# Side-chain swaps in a nanobody against a Bacillales Rieske protein

The target is a Rieske domain-containing protein from Bacillales, and the sequence used may be just one domain of it.

Target sequence: MQEVVCQKDDLQPGEMMESTFGRHSIVVCRSSNGEYYAFMNRCIHQGAPLSKGKLCGAPEPTDNVGEYNFVKEGDILRCPWHGREFDITNKGCMLANEKLKLKDFKVMVEEDNVIVYK

Starting nanobody: QVQLQESGGGLVMTGGSLRLSCAVSGRTRGLNPAAWFRQAPGKEREFVSGMEWVKGRTYSADSVKDRFTISRDKTKNTVYLQMNSLKPEDTAVYYCAATRSVVFPGEWVEGNFEYWGQGTQVTVSS

The two are predicted to dock like this:
């Protein structure tokens, strides 16, 4: 099964939108590198609609005490209800616990179409 | 910020036709379905016709489904409602609406739409 879920220019890098795949609500994300990702539009615990959240970055410590880099800006999907964070470029794995992850879908771009596969 | 501006309303005779336009401006990326609603005097706002933005699938209320056609021009960010075989009961203020959320069959109701135009009057005379 495959469906067109959006056009390439429906999203700029760091943006996301709700779409459908079959009868499922999905969230389509465009990473900082311009790549497309898609997940079930439900957070893993209470089913919050992920498309109402935000694509953001994650703080990462440096070698200097008290200093942080913000990395992966636009690549971290933050759930709107409880702020759980998932790396869209790593199959939707939760930052705090890599064993928990979103339901992801295979995504391909053909011409101007973003296509999701089952 | 999304702005919707309807135009094309007016007075038309029973059996006539009219085409409404809804210009969509502002941050339009990520918009999902667009829809037309109408409100006759003394009545609640009711769904008329809607379109999924990406897939182009359309839905219409039973009272208009063989007479009204929703369409769009992506290059102009404009949504249209072609109204044919107009009847006096079609007299109403017509509103364009849009949202960033998916709307499934059965969910084409006023409360699921985030952005609204100011409306355009359509009057169908005998």
């Amino acid at each position: 099964m495959q469906e067109v879920v959006c056009q390439k220019d429906d999203l700029q890098p760091g943006e996301m939108m709700e779409s459908t795949f079959g009868r499922h609500s999905i969230v389509v994300c465009r990473s900082s590198n311009g790549e497309y990702y898609a997940f079930m539009n439900r957070c893993i615990h209470q089913g919050a609609p992920l498309s109402k959240g935000k694509l953001c970055g994650a703080p990462e410590p440096t070698d200097n005490v008290g200093e942080y880099n913000f990395v992966k800006e636009g690549d971290i999907l933050r759930c709107p209800w409880h702020g759980r964070e998932f790396d869209i470029t790593n199959k939707g794995c939760m930052l705090a616990n890599e064993k928990l992850k979103l339901k992801d879908f295979k995504v391909m771009v053909e011409e101007d179409n973003v296509i999701v596969y089952k | 910020q999304v702005q919707l501006q309807e135009s094309g309303g007016g007075l038309v005779m029973t059996g006539g036709s009219l085409r409404l336009s809804c210009a969509v401006s502002g941050r339009t990326r990520g918009l999902n379905p667009a829809a037309w609603f109408r409100q006759a005097p003394g009545k609640e706002r009711e769904f008329v016709s809607g379109m999924e933005w990406v897939k182009g699938r359309t839905y219409s209320a039973d009272s208009v489904k063989d007479r009204f056609t929703i369409s769009r021009d992506k290059t102009k960010n404009t949504v249209y409602l072609q109204m044919n075989s107009l009847k006096p009961e079609d007299t109403a203020v017509y509103y364009c609406a849009a949202t960033r959320s998916v709307v499934f069959p059965g969910e084409w109701v006023e409360g699921n739409f985030e952005y609204w135009g100011q409306g355009t009057q359509v009057t169908v005379s005998s």

The site lies mainly on the target's N-terminal strands and their connecting turns, from E3 to S25, with K52 nearby. It mixes acidic side chains, small polar residues and accessible backbone. Numbering runs sequentially along each chain and follows no antibody scheme.

However plausible they look, all structures and binding effects here are computed, not measured. Each design makes one swap in the incumbent, the best binder so far.

## N32F

Against the target, the N32F variant is predicted to perform worse than the incumbent. In CDR1, N32 donates a hydrogen bond to the backbone of target E18. Phenylalanine is bulkier and cannot make that bond, and the variant has no reliable placement on the target.

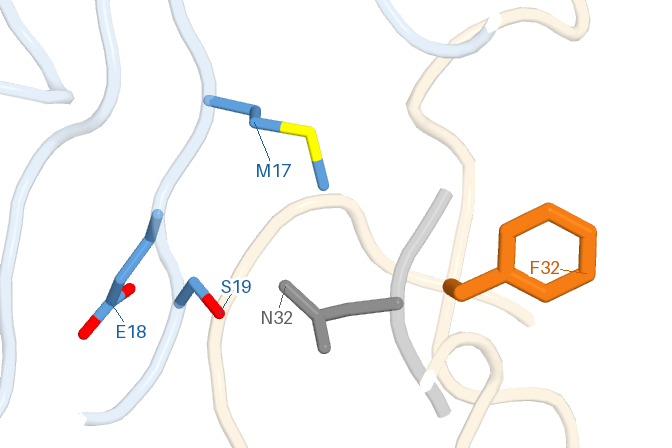
N32F near target M17, E18 and S19, with the old side chain in gray, the new one in orange and target residues in blue. In every panel, a dashed line is a polar contact in that particular model; the text counts only contacts that most of the models share.

## V102F

Between the incumbent and the V102F variant, the better predicted binder is the incumbent. V102, in CDR3, hydrogen-bonds through its backbone to target E18 and rests against E18, S19 and T20. With phenylalanine the binding mode becomes uncertain, perhaps because the ring is awkward so close to the strand.

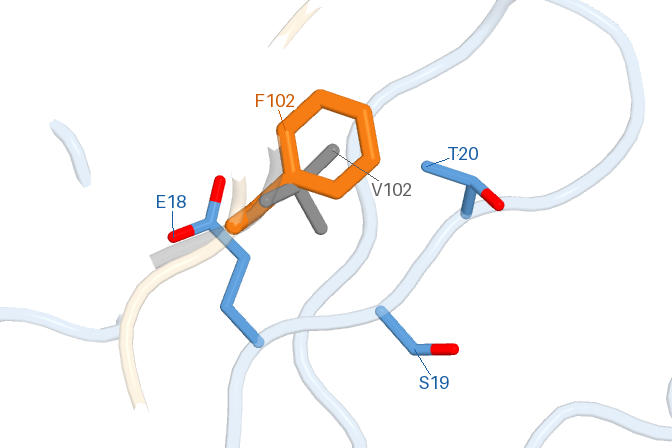
V102F beside target E18, S19 and T20.

## E107D

In this binder, E107D leaves predicted binding about the same. Neither acid at this CDR3 position keeps a steady contact with the target. Framework K74 gains a salt bridge to target D10 without evident benefit, and the swap is not kept.

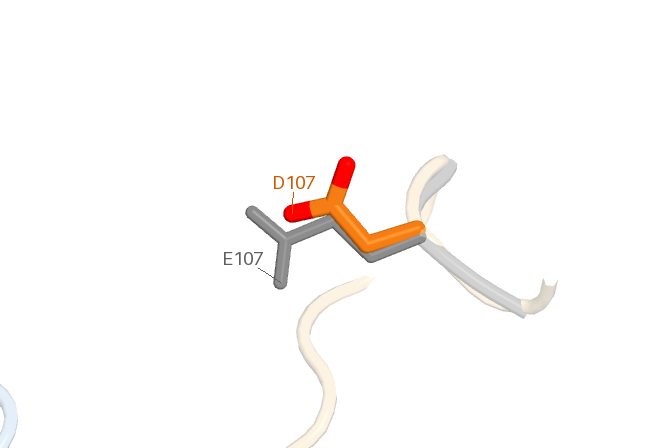
E107D, with no target residue close enough to draw.

## R100I

The R100I variant fares worse than the incumbent in the prediction. R100, in CDR3, only grazes target E18, yet isoleucine leaves the complex without a dependable pose. So slight a contact does not explain the loss.

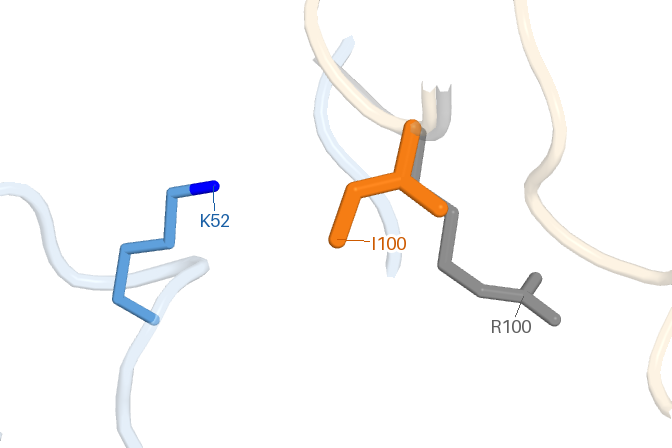
R100I near target K52.

## N32R

Of the incumbent and the N32R variant, the incumbent is expected to bind better. Arginine can donate hydrogen bonds, but it is much longer than the asparagine that reaches the backbone of target E18. No convincing pose emerges, so a positive charge here is not enough, even near a glutamate.

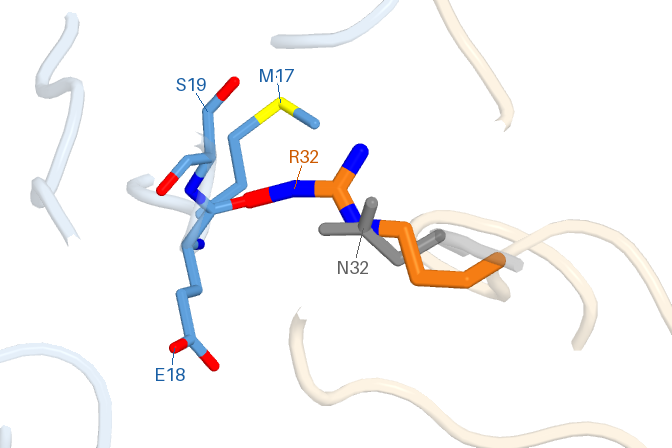
N32R near target M17, E18 and S19.

## N32Y

N32Y reduces predicted binding. Tyrosine replaces the amide bonded to target E18 with a ring and a hydroxyl, and the placement is again uncertain. Every replacement tried here is larger than asparagine, which suggests limited room.

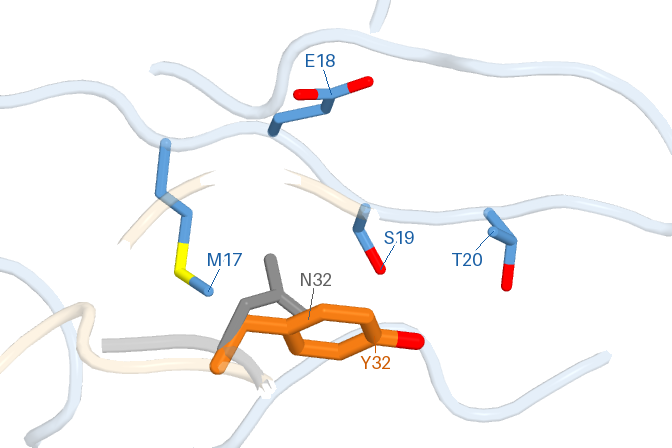
N32Y near target M17, E18, S19 and T20.

## R29P

Against the target, the R29P variant is predicted to outperform the incumbent, and it takes its place. R29, in CDR1, lies against target D10 and Q12 and forms a salt bridge with E15. Proline gives these up and simply packs on E15, while the bond from binder N32 to the target E18 backbone also disappears.

The contacts alone do not explain the gain, though proline may stiffen CDR1 in a useful shape. The N32 bond is evidently dispensable here, which supports bulk as the trouble with the earlier swaps at that position.

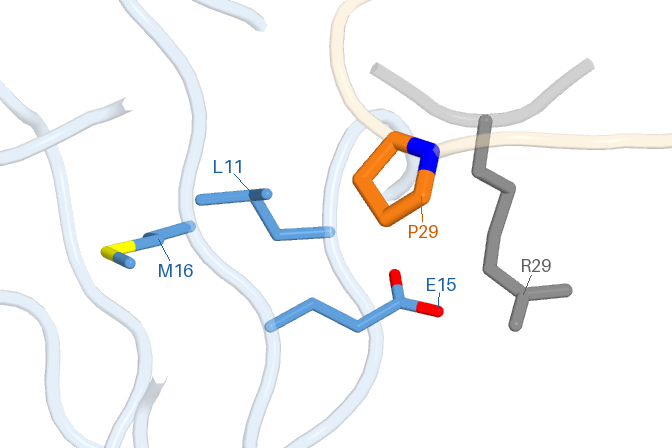
R29P near target L11, E15 and M16, with the old binder laid onto the new pose.

## F104W

Between the incumbent and the F104W variant, the better predicted binder is the variant. In the incumbent, F104 of CDR3 packs only on target T20. Tryptophan keeps that contact and extends across R23, H24 and S25, so its broader ring probably helps by covering more of this turn. W104 is carried forward with P29.

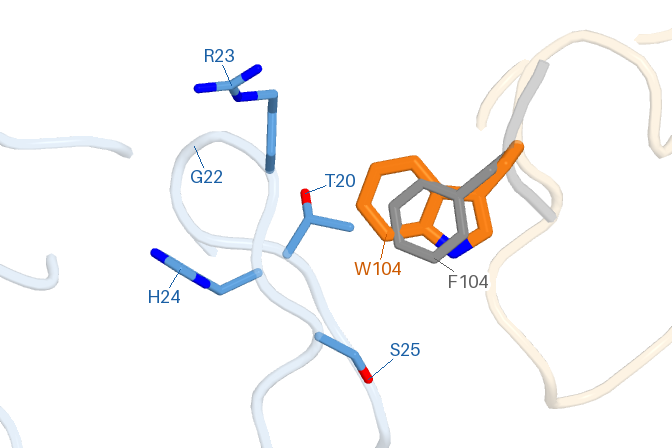
F104W beside target T20, G22, R23, H24 and S25.

## V102Q

In this binder, V102Q weakens predicted binding. Glutamine preserves the backbone bond to target E18 and the packing on E18 and T20, but loses S19. A long polar side chain seems to fit the strand less well than compact valine. Binder K74 pairs with target D10 without making up the difference.

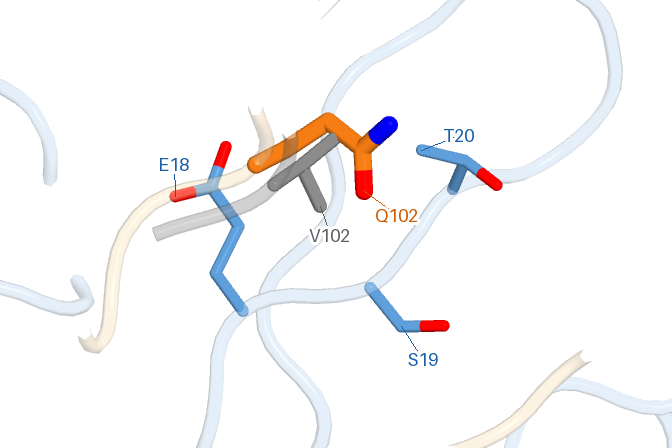
V102Q beside target E18, S19 and T20.

## R27W

The R27W variant is computed to perform worse than the incumbent. R27, in CDR1, forms a salt bridge with target E15 and, in this incumbent, a hydrogen bond to the D10 backbone. Tryptophan makes no lasting contact, probably because this acidic patch calls for arginine's charge and flexible reach.

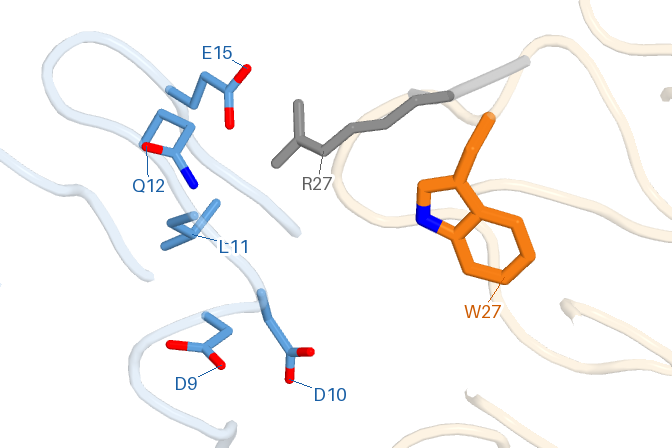
R27W near target D9, D10, L11, Q12 and E15.

## V102D

Of the incumbent and the V102D variant, the incumbent is by far the better predicted binder. Valine's snug contact with target E18 through T20 gives way to an unresolved pose. Aspartate would put a negative charge near E18 and would be costly to shield from water, either of which could account for the large drop.

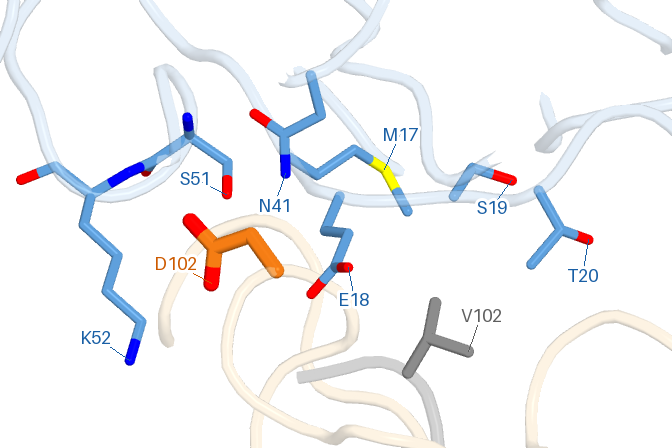
V102D laid onto the earlier design's pose, near target residues including E18, S19, T20 and K52.

## R100N

R100N does not appreciably alter predicted binding and is not kept. Like arginine, asparagine only brushes target E18, and binder K74 again pairs with target D10. Position 100 thus appears not to need a charge. The earlier loss with isoleucine may reflect its hydrophobicity or branching, although that was tested in a different incumbent.

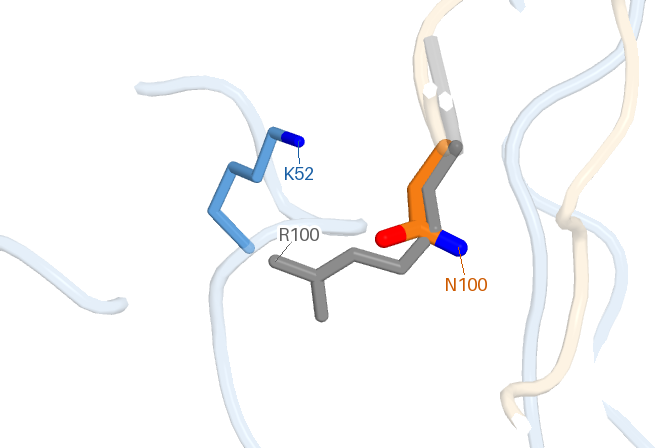
R100N near target K52.

## R27L

Against the target, the R27L variant is predicted to perform far worse than the incumbent. Leucine can supply neither the salt bridge to target E15 nor the hydrogen bond to the D10 backbone, and no trustworthy pose remains. Together with tryptophan, it points to R27 as a polar anchor.

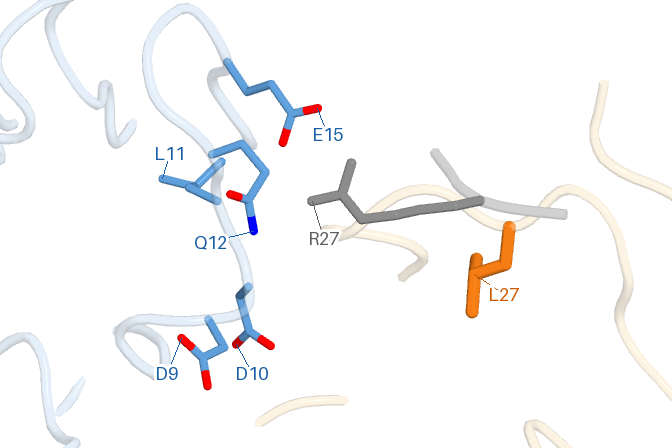
R27L near target D9, D10, L11, Q12 and E15.

## V102A

Between the incumbent and the V102A variant, neither is the clearly better predicted binder, so valine stays. Alanine retains the backbone bond and packing at target E18 but no longer reaches S19 or T20. Binder K74 gains salt bridges to target D9 and D10, which may offset that loss. Since alanine gives up S19 and holds level, glutamine's problem is more likely size or polarity than that missing contact.

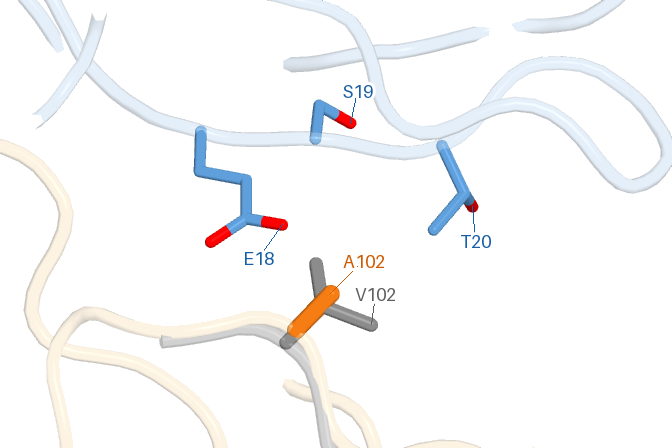
V102A beside target E18, S19 and T20.

## W104D

In this binder, W104D sharply reduces predicted binding. Tryptophan's packing on target T20, R23, H24 and S25 vanishes, and aspartate finds no stable partner, not even R23. Binder R100 also ends up near the like charge of target K52. The turn appears to reward broad coverage over an opposite charge.

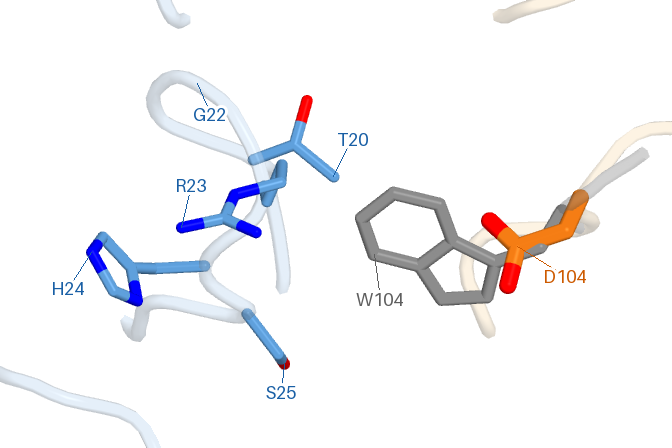
W104D near target T20, G22, R23, H24 and S25.

## V102F again

Made in the binder carrying P29 and W104, V102F is predicted to perform worse than the incumbent. This time the pose is interpretable: phenylalanine keeps the backbone bond to target E18 and packs on E18 and T20, but misses S19. Binder W104 also loses target H24, suggesting that bulk at 102 disturbs how the rest of CDR3 sits.

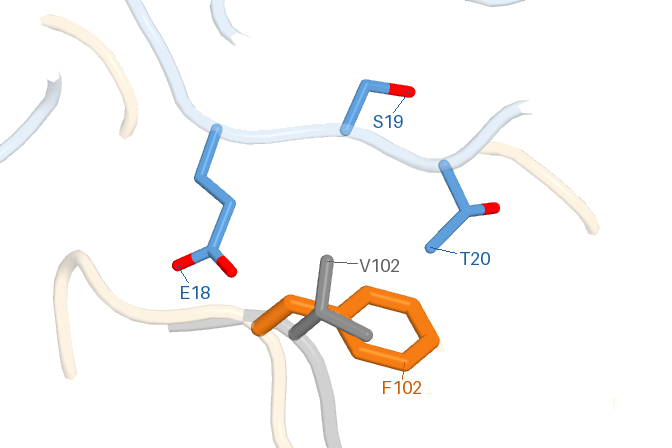
V102F beside target E18, S19 and T20.

## W53F

Of the incumbent and the W53F variant, the variant is the better predicted binder and becomes the incumbent. Neither ring at this CDR2 position touches the target consistently. Binder K74 gains a salt bridge to target D9, but its bridges have also appeared in level and weaker designs. The contacts leave the gain unexplained, though the smaller ring may let the loops settle differently.

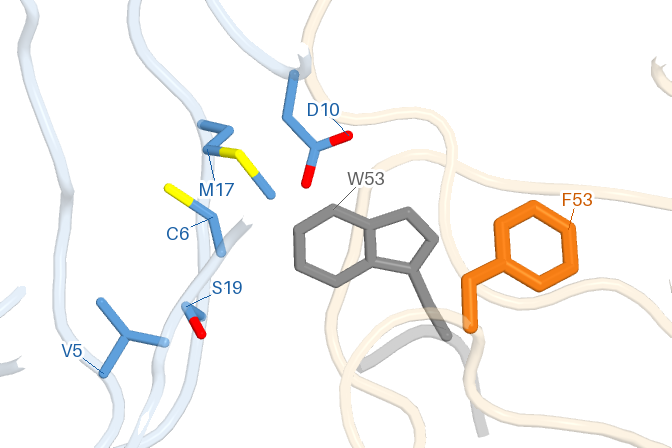
W53F near target V5, C6, D10, M17 and S19.

## The resulting design

The best design combines R29P, F104W and W53F. It is predicted to bind far better than the starting nanobody, with moderate confidence in the modelled interface.

Final nanobody: QVQLQESGGGLVMTGGSLRLSCAVSGRTPGLNPAAWFRQAPGKEREFVSGMEFVKGRTYSADSVKDRFTISRDKTKNTVYLQMNSLKPEDTAVYYCAATRSVVWPGEWVEGNFEYWGQGTQVTVSS

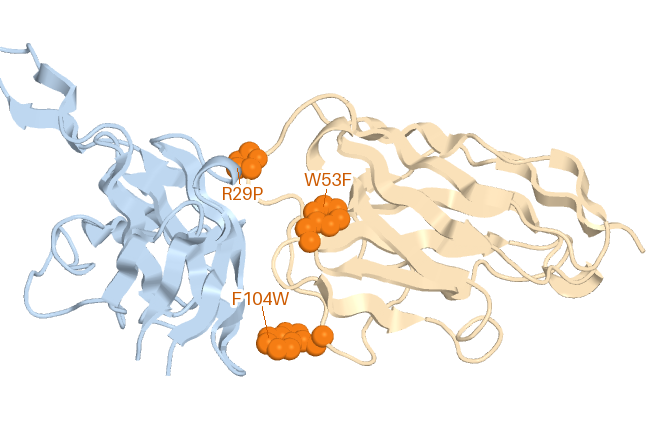
The whole final complex, with the target in pale blue, the binder in pale orange and side chains that differ from the start as orange spheres.

## What this target wants

The predictions favor an interface carried by binder positions 27, 102 and 104. Arginine at 27 meets target E15 and the D10 backbone. A small nonpolar residue at 102, valine or alanine, suits the backbone bond to target E18. A broad aromatic at 104, with tryptophan the best tried, covers target T20, R23 and H24. Proline at 29 and phenylalanine at 53 are also favored, possibly through loop shape.

The model shows further support from binder V54 on target C6, K55 with target E3 and T20, S101 with target K52, and K74 with target D9 and D10. These binder residues were never swapped, so their importance is untested.

The predictions argue against hydrophobic replacements at 27, larger side chains at 32 or 102, isoleucine at 100 and, most strongly among the CDR3 swaps, aspartate at 102 or 104.